The target is the flagellar protein FliL from Gammaproteobacteria: MTHMVLLISALMVASAQAEEGAAPSNDVVYVELKPSFVTNYQSRKMGYLKADVTLKVKGGQTAEAVDRHKPAIRHHLVMLFSSQSAEALSSMEGKEMLKETALSEVVAALQEEGEPADVEDILFTSFIVD

The starting antibody Fv, with heavy (H:) and light (L:) chains each numbered sequentially: VH: QVQLVQSGAEVKKPGASVKVSCKASGYTLGGYYFNWVRQATGQGLEWMGWMNLYDGNTGYAQKFQGRVTMTRNTSISTAYMELSSLRSEDTAVYYCARYWVEEEDGEIIPKYVWGQGTTVTVSS VL: QSVLTQPPSVSAAPGQKVTISCSGSSSIDDDPDIYWYQQLPGTAPKLLIYSNNKRPSGIPDRFSGSKSGTSATLGITGLQTGDEADYYCGTLLEDSTIYLVFGGGTKLTVL

The predicted pose of the binder on its target:
């Protein structure tokens, strides 16, 4: 009885903290966009781009929206990546601009679906141009 | 499997225009550069231009500058080539083609597909 | 047309080997990537060789490519009557834009 009451009290406290501590509204969530993005770009030689992309989002509702609309987000990103010039992909400035544009595309894609779009950053956790 | 299905044969008079469509069916993700190539009867392949399906940017062969317009409708995965001021020398089979890459078993491999061709006959 | 030159025709008997040459005339680029296309009668072209010497999936190894400078060669061994086709080399050049150039084509007759 006594340690069962303690367990209930601990569960109630843990449930309150779990509900407060679960990624409910403002916590950062990292959402991987697997599998890797693989596409061609215009080049005089056989060229491809392979990227691993992770979204840094704010709140569990945006994380769930990303998961729900992952195909549309991936479609927008693969289209953006495939339109890049070899020059843009070979420079740090071009890659930074690509990240900024990619972030805008993800936010716009979520907004088009009427979803929360608290996406703070986009991370290229791997980025191969060959 | 990705296929490119082109519009049907056309017969045109000199001075008219023709618009050929090329619809990607099956899997349509990737490969956003569409090329157009023509071939007159008994002749070789002649590149006309490319068009990027994403942003609509184009690059035309100098021979066709001013007469060719390449466009798209992304909602139906369709590319178009329009050739104006037709002459008898424009009688040919017109092809669209896509190139893209895929990853298979850890390797990046190229994929190529051509449309079936569209015969355009220009005669008076 | 002076960028890529091919012989207009070649012929050989079944089982033999043939080669088809593709000579680049431009000094703009001394290391072009060469592609080869096969066009069977009444059909669209098909990619046969890419990046000078690589075969797409489904192309048998009796088709081979090689390149030295701006000159390239398509080799076909164990010739079959079904190999009777037109063969084109191609390359990518750049001026104000990247563009594809084809050779004049070579008609292979299997006798």
């Amino acid at each position: 009885m006594t340690h069962m009451v303690l367990l209930i009290s601990a569960l109630m406290v843990a449930s309150a903290q779990a509900e407060e501590g679960a990624a409910p509204s403002n916590d950062v969530v990292y959402v991987e966009l697997k599998p890797s993005f693989v596409t061609n770009y215009q080049s005089r030689k056989m060229g491809y781009l392979k990227a691993d992309v992770t979204l840094k989002v704010k709140g569990g509702q945006t994380a769930e929206a990303v998961d729900r609309h992952k195909p549309a987000i991936r479609h927008h990103l693969v289209m953006l990546f495939s339109s890049q010039s070899a020059e843009a992909l070979s420079s740090m400035e071009g890659k930074e601009m690509l990240k900024e544009t990619a972030l805008s595309e993800v936010v716009a894609a979520l907004q088009e679906e009427g979803e929360p779009a608290d996406v703070e950053d986009i991370l290229f956790t791997s980025f191969i141009v060959d | 499997q990705v296929q490119l299905v082109q519009s049907g044969a056309e017969v045109k008079k000199p001075g008219a225009s023709v618009k050929v469509s090329c619809k990607a069916s099956g899997y349509t993700l990737g490969g956003y550069y569409f090329n157009w190539v023509r071939q007159a009867t008994g002749q070789g392949l002649e590149w006309m231009g490319w068009m990027n399906l994403y942003d609509g940017n184009t690059g035309y062969a100098q021979k066709f500058q001013g007469r060719v317009t390449m466009t798209r409708n992304t909602s139906i995965s369709t590319a178009y080539m329009e050739l104006s001021s037709l002459r008898s020398e424009d009688t040919a089979v017109y092809y669209c083609a896509r190139y893209w890459v895929e990853e298979e078993d850890g390797e990046i491999i190229p994929k190529y597909v051509w449309g079936q061709g569209t015969t355009v006959t220009v005669s008076s | 047309q002076s960028v890529l030159t091919q012989p207009p025709s070649v012929s050989a008997a079944p089982g033999q080997k043939v080669t088809i040459s593709c000579s680049g005339s431009s000094s703009i680029d001394d290391d072009p990537d060469i592609y080869w296309y096969q066009q069977l009668p009444g059909t669209a072209p098909k990619l046969l060789i890419y990046s000078n010497n690589k075969r797409p999936s489904g192309i048998p190894d009796r088709f081979s490519g090689s390149k030295s400078g701006t000159s390239a060669t398509l080799g076909i061994t164990g010739l079959q009557t079904g190999d009777e086709a037109d063969y084109y080399c191609g390359t990518l050049l750049e001026d104000s834009t990247i563009y594809l150039v084809f050779g004049g084509g070579t008609k292979l007759t299997v006798l």

All structures and binding outcomes here are computed predictions rather than measurements.

## Mutant 1

Does H:I108R make this a better or a worse binder? A far worse one, by prediction. H:I108 rests against target V38 and Y48, whereas the arginine mutant cannot be placed reliably. A charge probably suits this hydrophobic patch poorly.

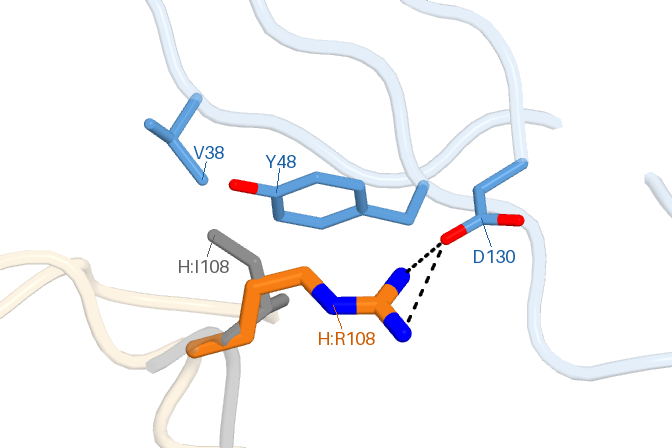
H:I108R beside target V38, Y48 and D130, with the old side chain gray, the new one orange and target residues blue. Only one of the repeated predictions is pictured each time, with dashes for its possible hydrogen bonds; the text counts only contacts that most of the models share.

## Mutant 2

Would you keep H:L29F + H:G31L or drop it? Drop it; predicted binding suffers. H:L29 lies against target H75, and H:G31 grazes target N40. With both enlarged, the binding mode becomes uncertain, and neither mutation can be blamed alone.

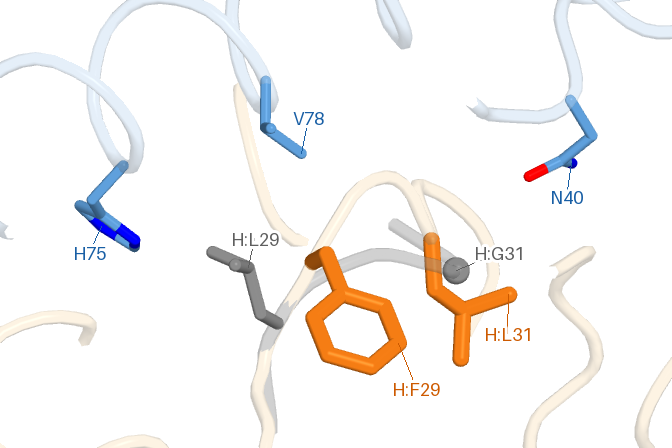
H:L29F + H:G31L with target N40, H75 and V78.

## Mutant 3

How does H:Y33F affect binding strength? It is predicted to stay about level, so tyrosine remains. The ring still meets target Q42 and adds Y41, suggesting that the hydroxyl matters little in this design.

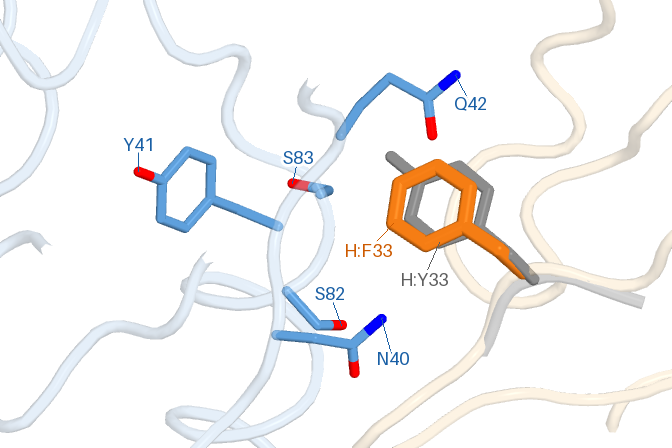
H:Y33F near target Y41, Q42 and S82.

## Mutant 4

What does L:L93D do to binding? It greatly weakens predicted binding. L:L93 only brushes target R44, which does not explain why the mutant lacks a dependable fit. The leucine may support its own loop.

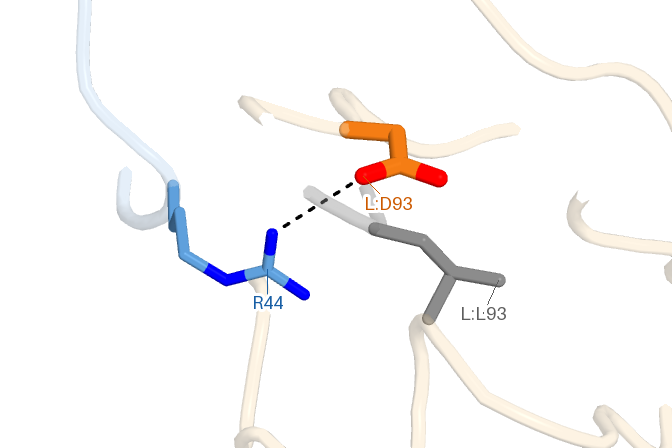
L:L93D beside target R44.

## Mutant 5

Is the binder better or worse with H:I108Y? Much worse, as modelled. Packing against target V38 and Y48 gives way to an uncertain placement. Since arginine also fares badly, this site seems to prefer a compact, nonpolar side chain.

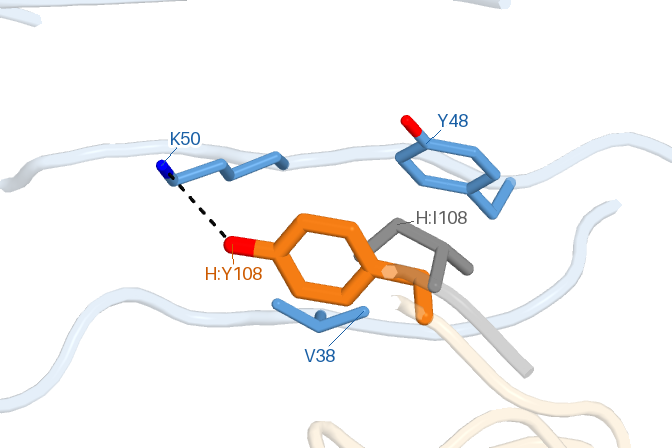
H:I108Y with target V38, Y48 and K50.

## Mutant 6

Should H:W50Y stay or go? It goes; computed binding suffers. The tryptophan hardly reaches target Q42, yet tyrosine leaves no convincing complex. So faint a contact cannot account for the loss.

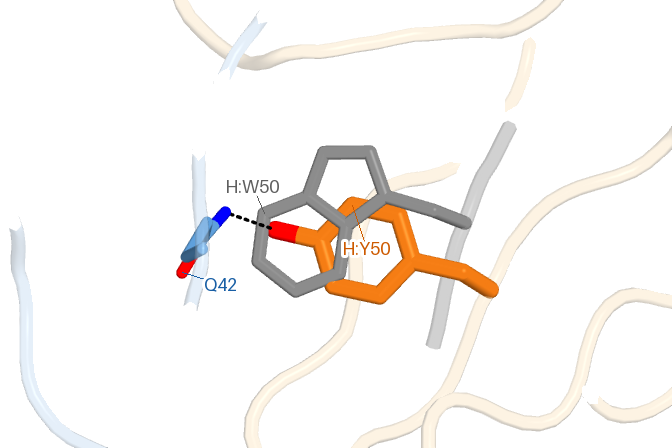
H:W50Y next to target Q42.

## Mutant 7

What impact does H:P110F have on binding strength? Little is predicted, and proline stays. Phenylalanine retains the contact with target M46 and adds G47, but the backbone hydrogen bond between L:L92 and target R44 disappears. Gains and losses may cancel.

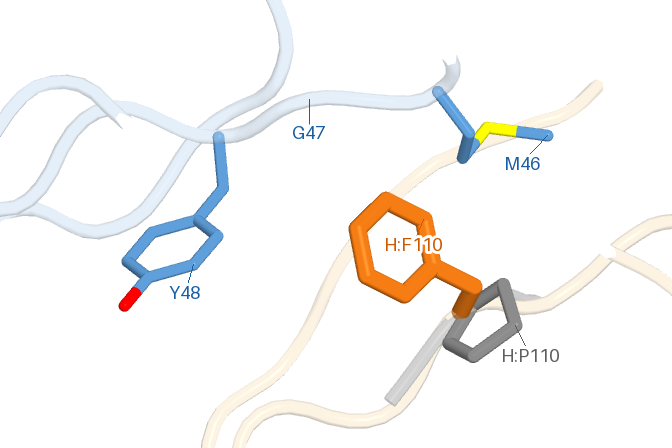
H:P110F alongside target M46, G47 and Y48.

## Mutant 8

What happens to binding with L:D29K? It is predicted to weaken. L:D29 forms a salt bridge with target R44, while the mutant has no trustworthy placement. Lysine would swap that attraction for repulsion, a likely cause.

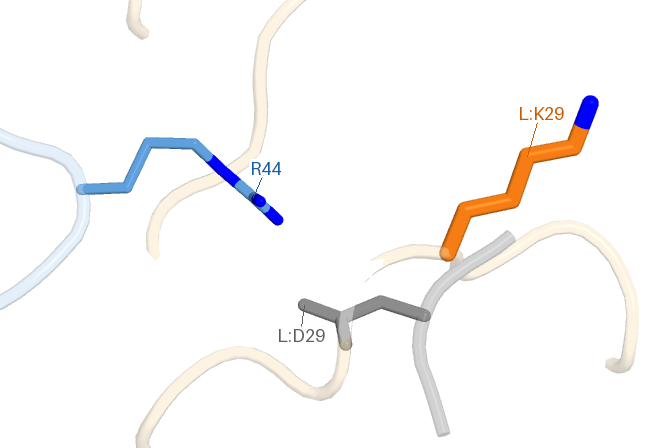
L:D29K near target R44.

## Mutant 9

Does H:L29Y + H:Y33H yield a better or a worse binder? Neither; the prediction is comparable. Contacts with target H75 and Q42 persist, and hydrogen bonds form from H:Y29 to the target P71 backbone and from H:H33 to Q42. However, L:I98 leaves Q42, perhaps offsetting them. The starting sequence remains the working design.

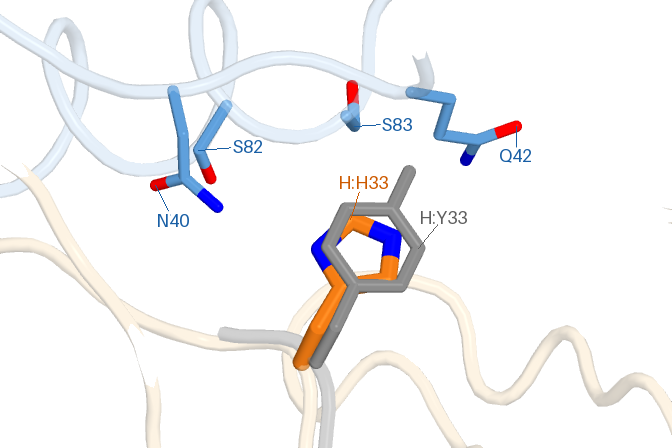
H:Y33H with target N40, Q42, S82 and S83.

## Mutant 10

Would you keep H:Y32F + L:L92K? Keep it; predicted binding improves, making this the working design. H:F32 holds on to target M79 but lets go of V78, and L:K92 lies along target R44 without the former backbone hydrogen bond. Elsewhere, H:N52 gains a hydrogen bond to the target S82 backbone. The interface may have resettled favorably, but the contacts single out neither mutation.

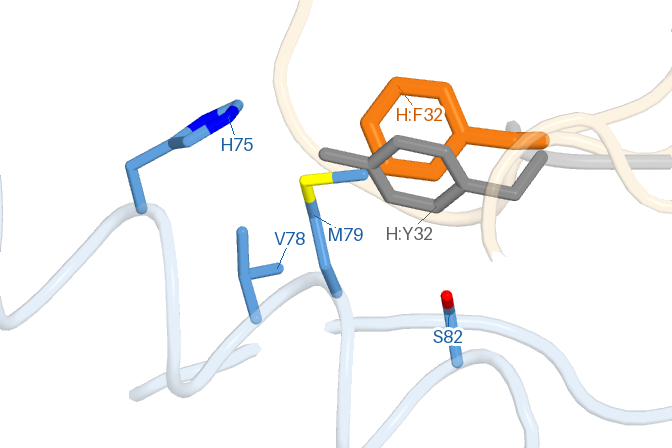
H:Y32F beside target H75, V78, M79 and S82.

## Mutant 11

How does binding strength respond to H:Y33F + L:K92F? It falls steeply in the prediction, and no reliable complex emerges. In the working design, H:Y33 touches target Y41 and Q42 and hydrogen-bonds to the S82 backbone, while L:K92 meets target R44. The once dispensable hydroxyl may now matter, or L:F92 may fit badly.

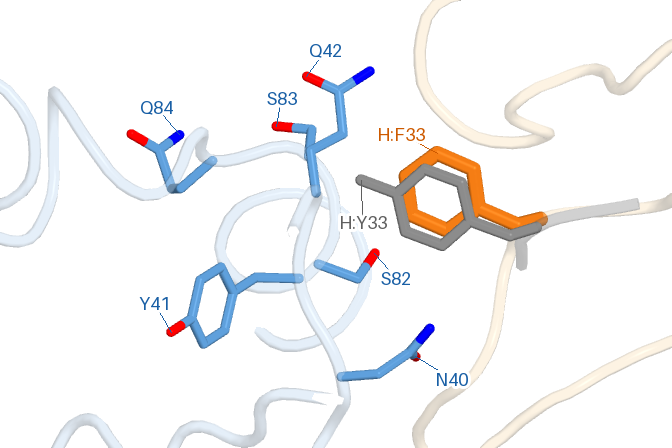
H:Y33F among target Y41, Q42, S82 and S83.

## Mutant 12

What does H:L29E do to binding? It strengthens predicted binding and joins the working design. The leucine by now has no lasting target contact, whereas glutamate forms a salt bridge with target R74 and leans on V78. Giving an idle position a complementary charge plausibly explains the gain.

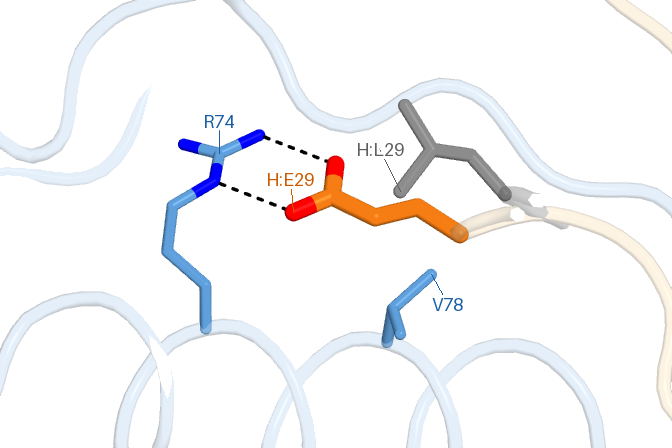
H:L29E with target R74 and V78.

## Mutant 13

Would you judge H:G31L + H:Y99Q better or worse? Far worse, by prediction. H:G31 makes backbone hydrogen bonds to target T39 and N40, which leucine loses, and the packing of H:Y99 against N40 dwindles to a graze with glutamine. Both mutants containing H:G31L lose ground, hinting that glycine allows a close approach, though neither isolates it.

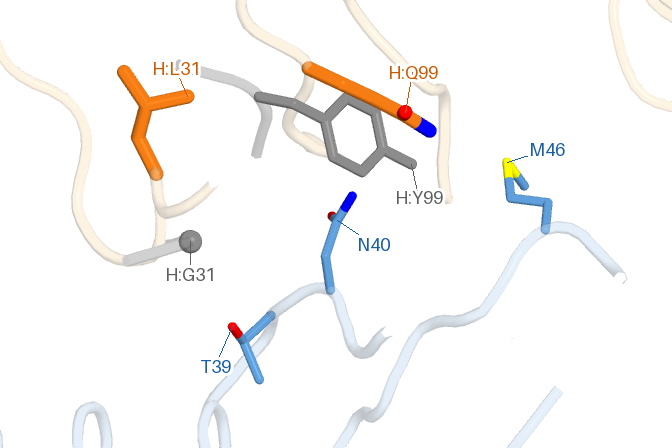
H:G31L + H:Y99Q near target T39, N40 and M46.

## Mutant 14

Is H:Y33W one to keep or drop? Keep it in the working design; modelled binding improves. Tryptophan preserves the contact with target Q42 and the hydrogen bond to the S82 backbone, while trading Y41 for S83. A broader ring that still donates a hydrogen bond may outweigh the lost contacts of H:G31 with target T39 and H:W50 with Q42.

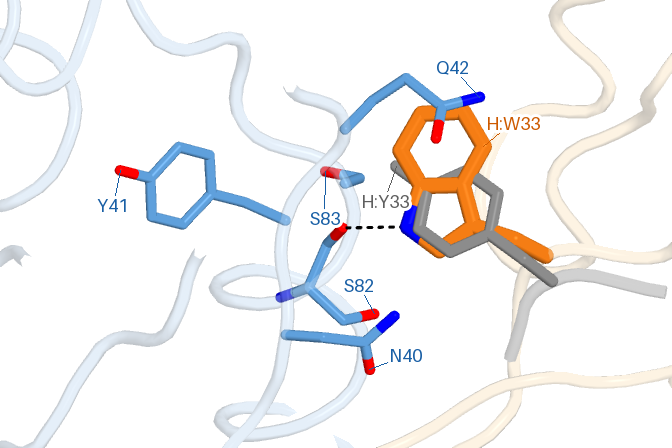
H:Y33W amid target Y41, Q42, S82 and S83.

## Mutant 15

What is the impact of H:E103W on binding strength? Predicted strength decreases. Tryptophan settles against target V38 and K50 but gives up the glutamate's salt bridge to K50. The charge pair appears to be worth more than the added packing.

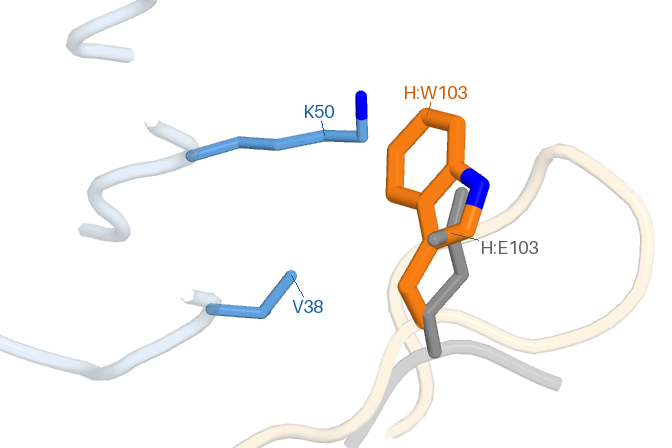
H:E103W beside target V38 and K50.

## Mutant 16

What does H:W100N do to binding? It weakens computed binding severely. Tryptophan merely skims target N40, and asparagine skims T39 and N40, so the contacts offer no explanation. The large ring may brace the CDR-H3 loop.

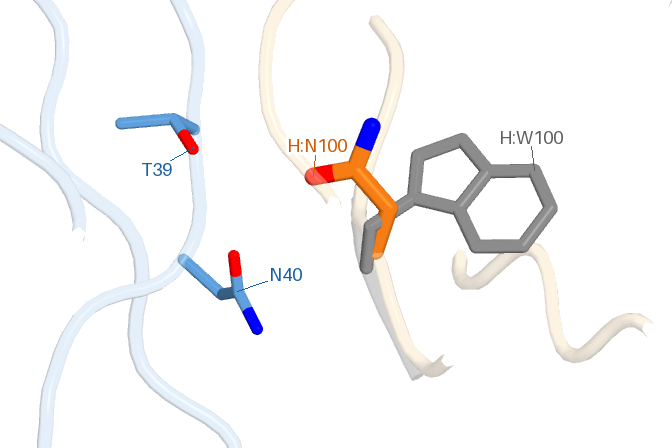
H:W100N with target T39 and N40.

## Mutant 17

Does L:P32F make a better or a worse binder? A predicted better one, so it is retained. Proline only grazes target K45, and phenylalanine is similarly light on R44 and K45. Nearby, the backbone hydrogen bond of L:D31 moves from K45 to R44, L:D29 loses packing against R44, and L:D33 loses its hydrogen bond to the target M46 backbone. H:E29 also gains a backbone hydrogen bond to target T39. The benefit is probably indirect, perhaps through a reshaped loop.

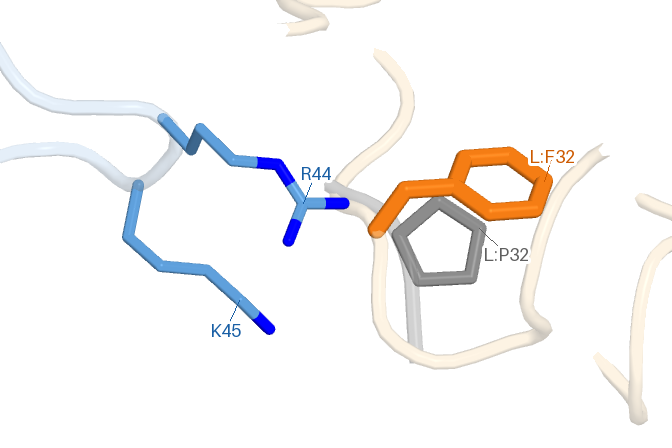
L:P32F near target R44 and K45.

## What FliL asks of a binder

The best design carries H:L29E + H:Y32F + H:Y33W + L:P32F + L:L92K and is predicted to bind far better than the start: VH: QVQLVQSGAEVKKPGASVKVSCKASGYTEGGFWFNWVRQATGQGLEWMGWMNLYDGNTGYAQKFQGRVTMTRNTSISTAYMELSSLRSEDTAVYYCARYWVEEEDGEIIPKYVWGQGTTVTVSS VL: QSVLTQPPSVSAAPGQKVTISCSGSSSIDDDFDIYWYQQLPGTAPKLLIYSNNKRPSGIPDRFSGSKSGTSATLGITGLQTGDEADYYCGTKLEDSTIYLVFGGGTKLTVL

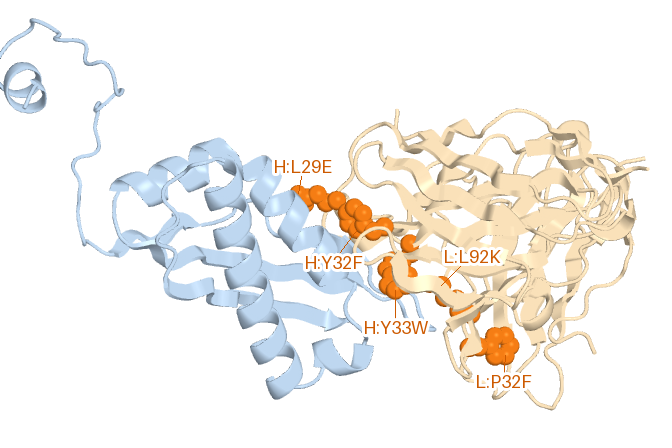
The final complex, with the target pale blue, the binder pale orange and side chains that differ from the start as orange spheres.

Against the target's helices, the predictions favor aromatic rings backed by polar contacts. H:F32 covers target V78, M79 and S82, H:W33 hydrogen-bonds to the S82 backbone, and H:Y54 spans M79, L80 and S83 while hydrogen-bonding to E105. Along the target stretch from V38 to Y48, they favor H:Y99 on N40 and compact hydrophobic side chains at H:V101 and H:I108.

They also favor acids opposite the target's basic residues: H:E29 with R74, H:E103 with K50, L:D29 with R44, and L:D31 and L:D33 with K45. They disfavor breaking the K50 or R44 salt bridge, putting charge or bulk at H:I108 and, less certainly, enlarging H:G31. H:W50, H:W100 and L:L93 also seem best preserved, however little of the target they touch.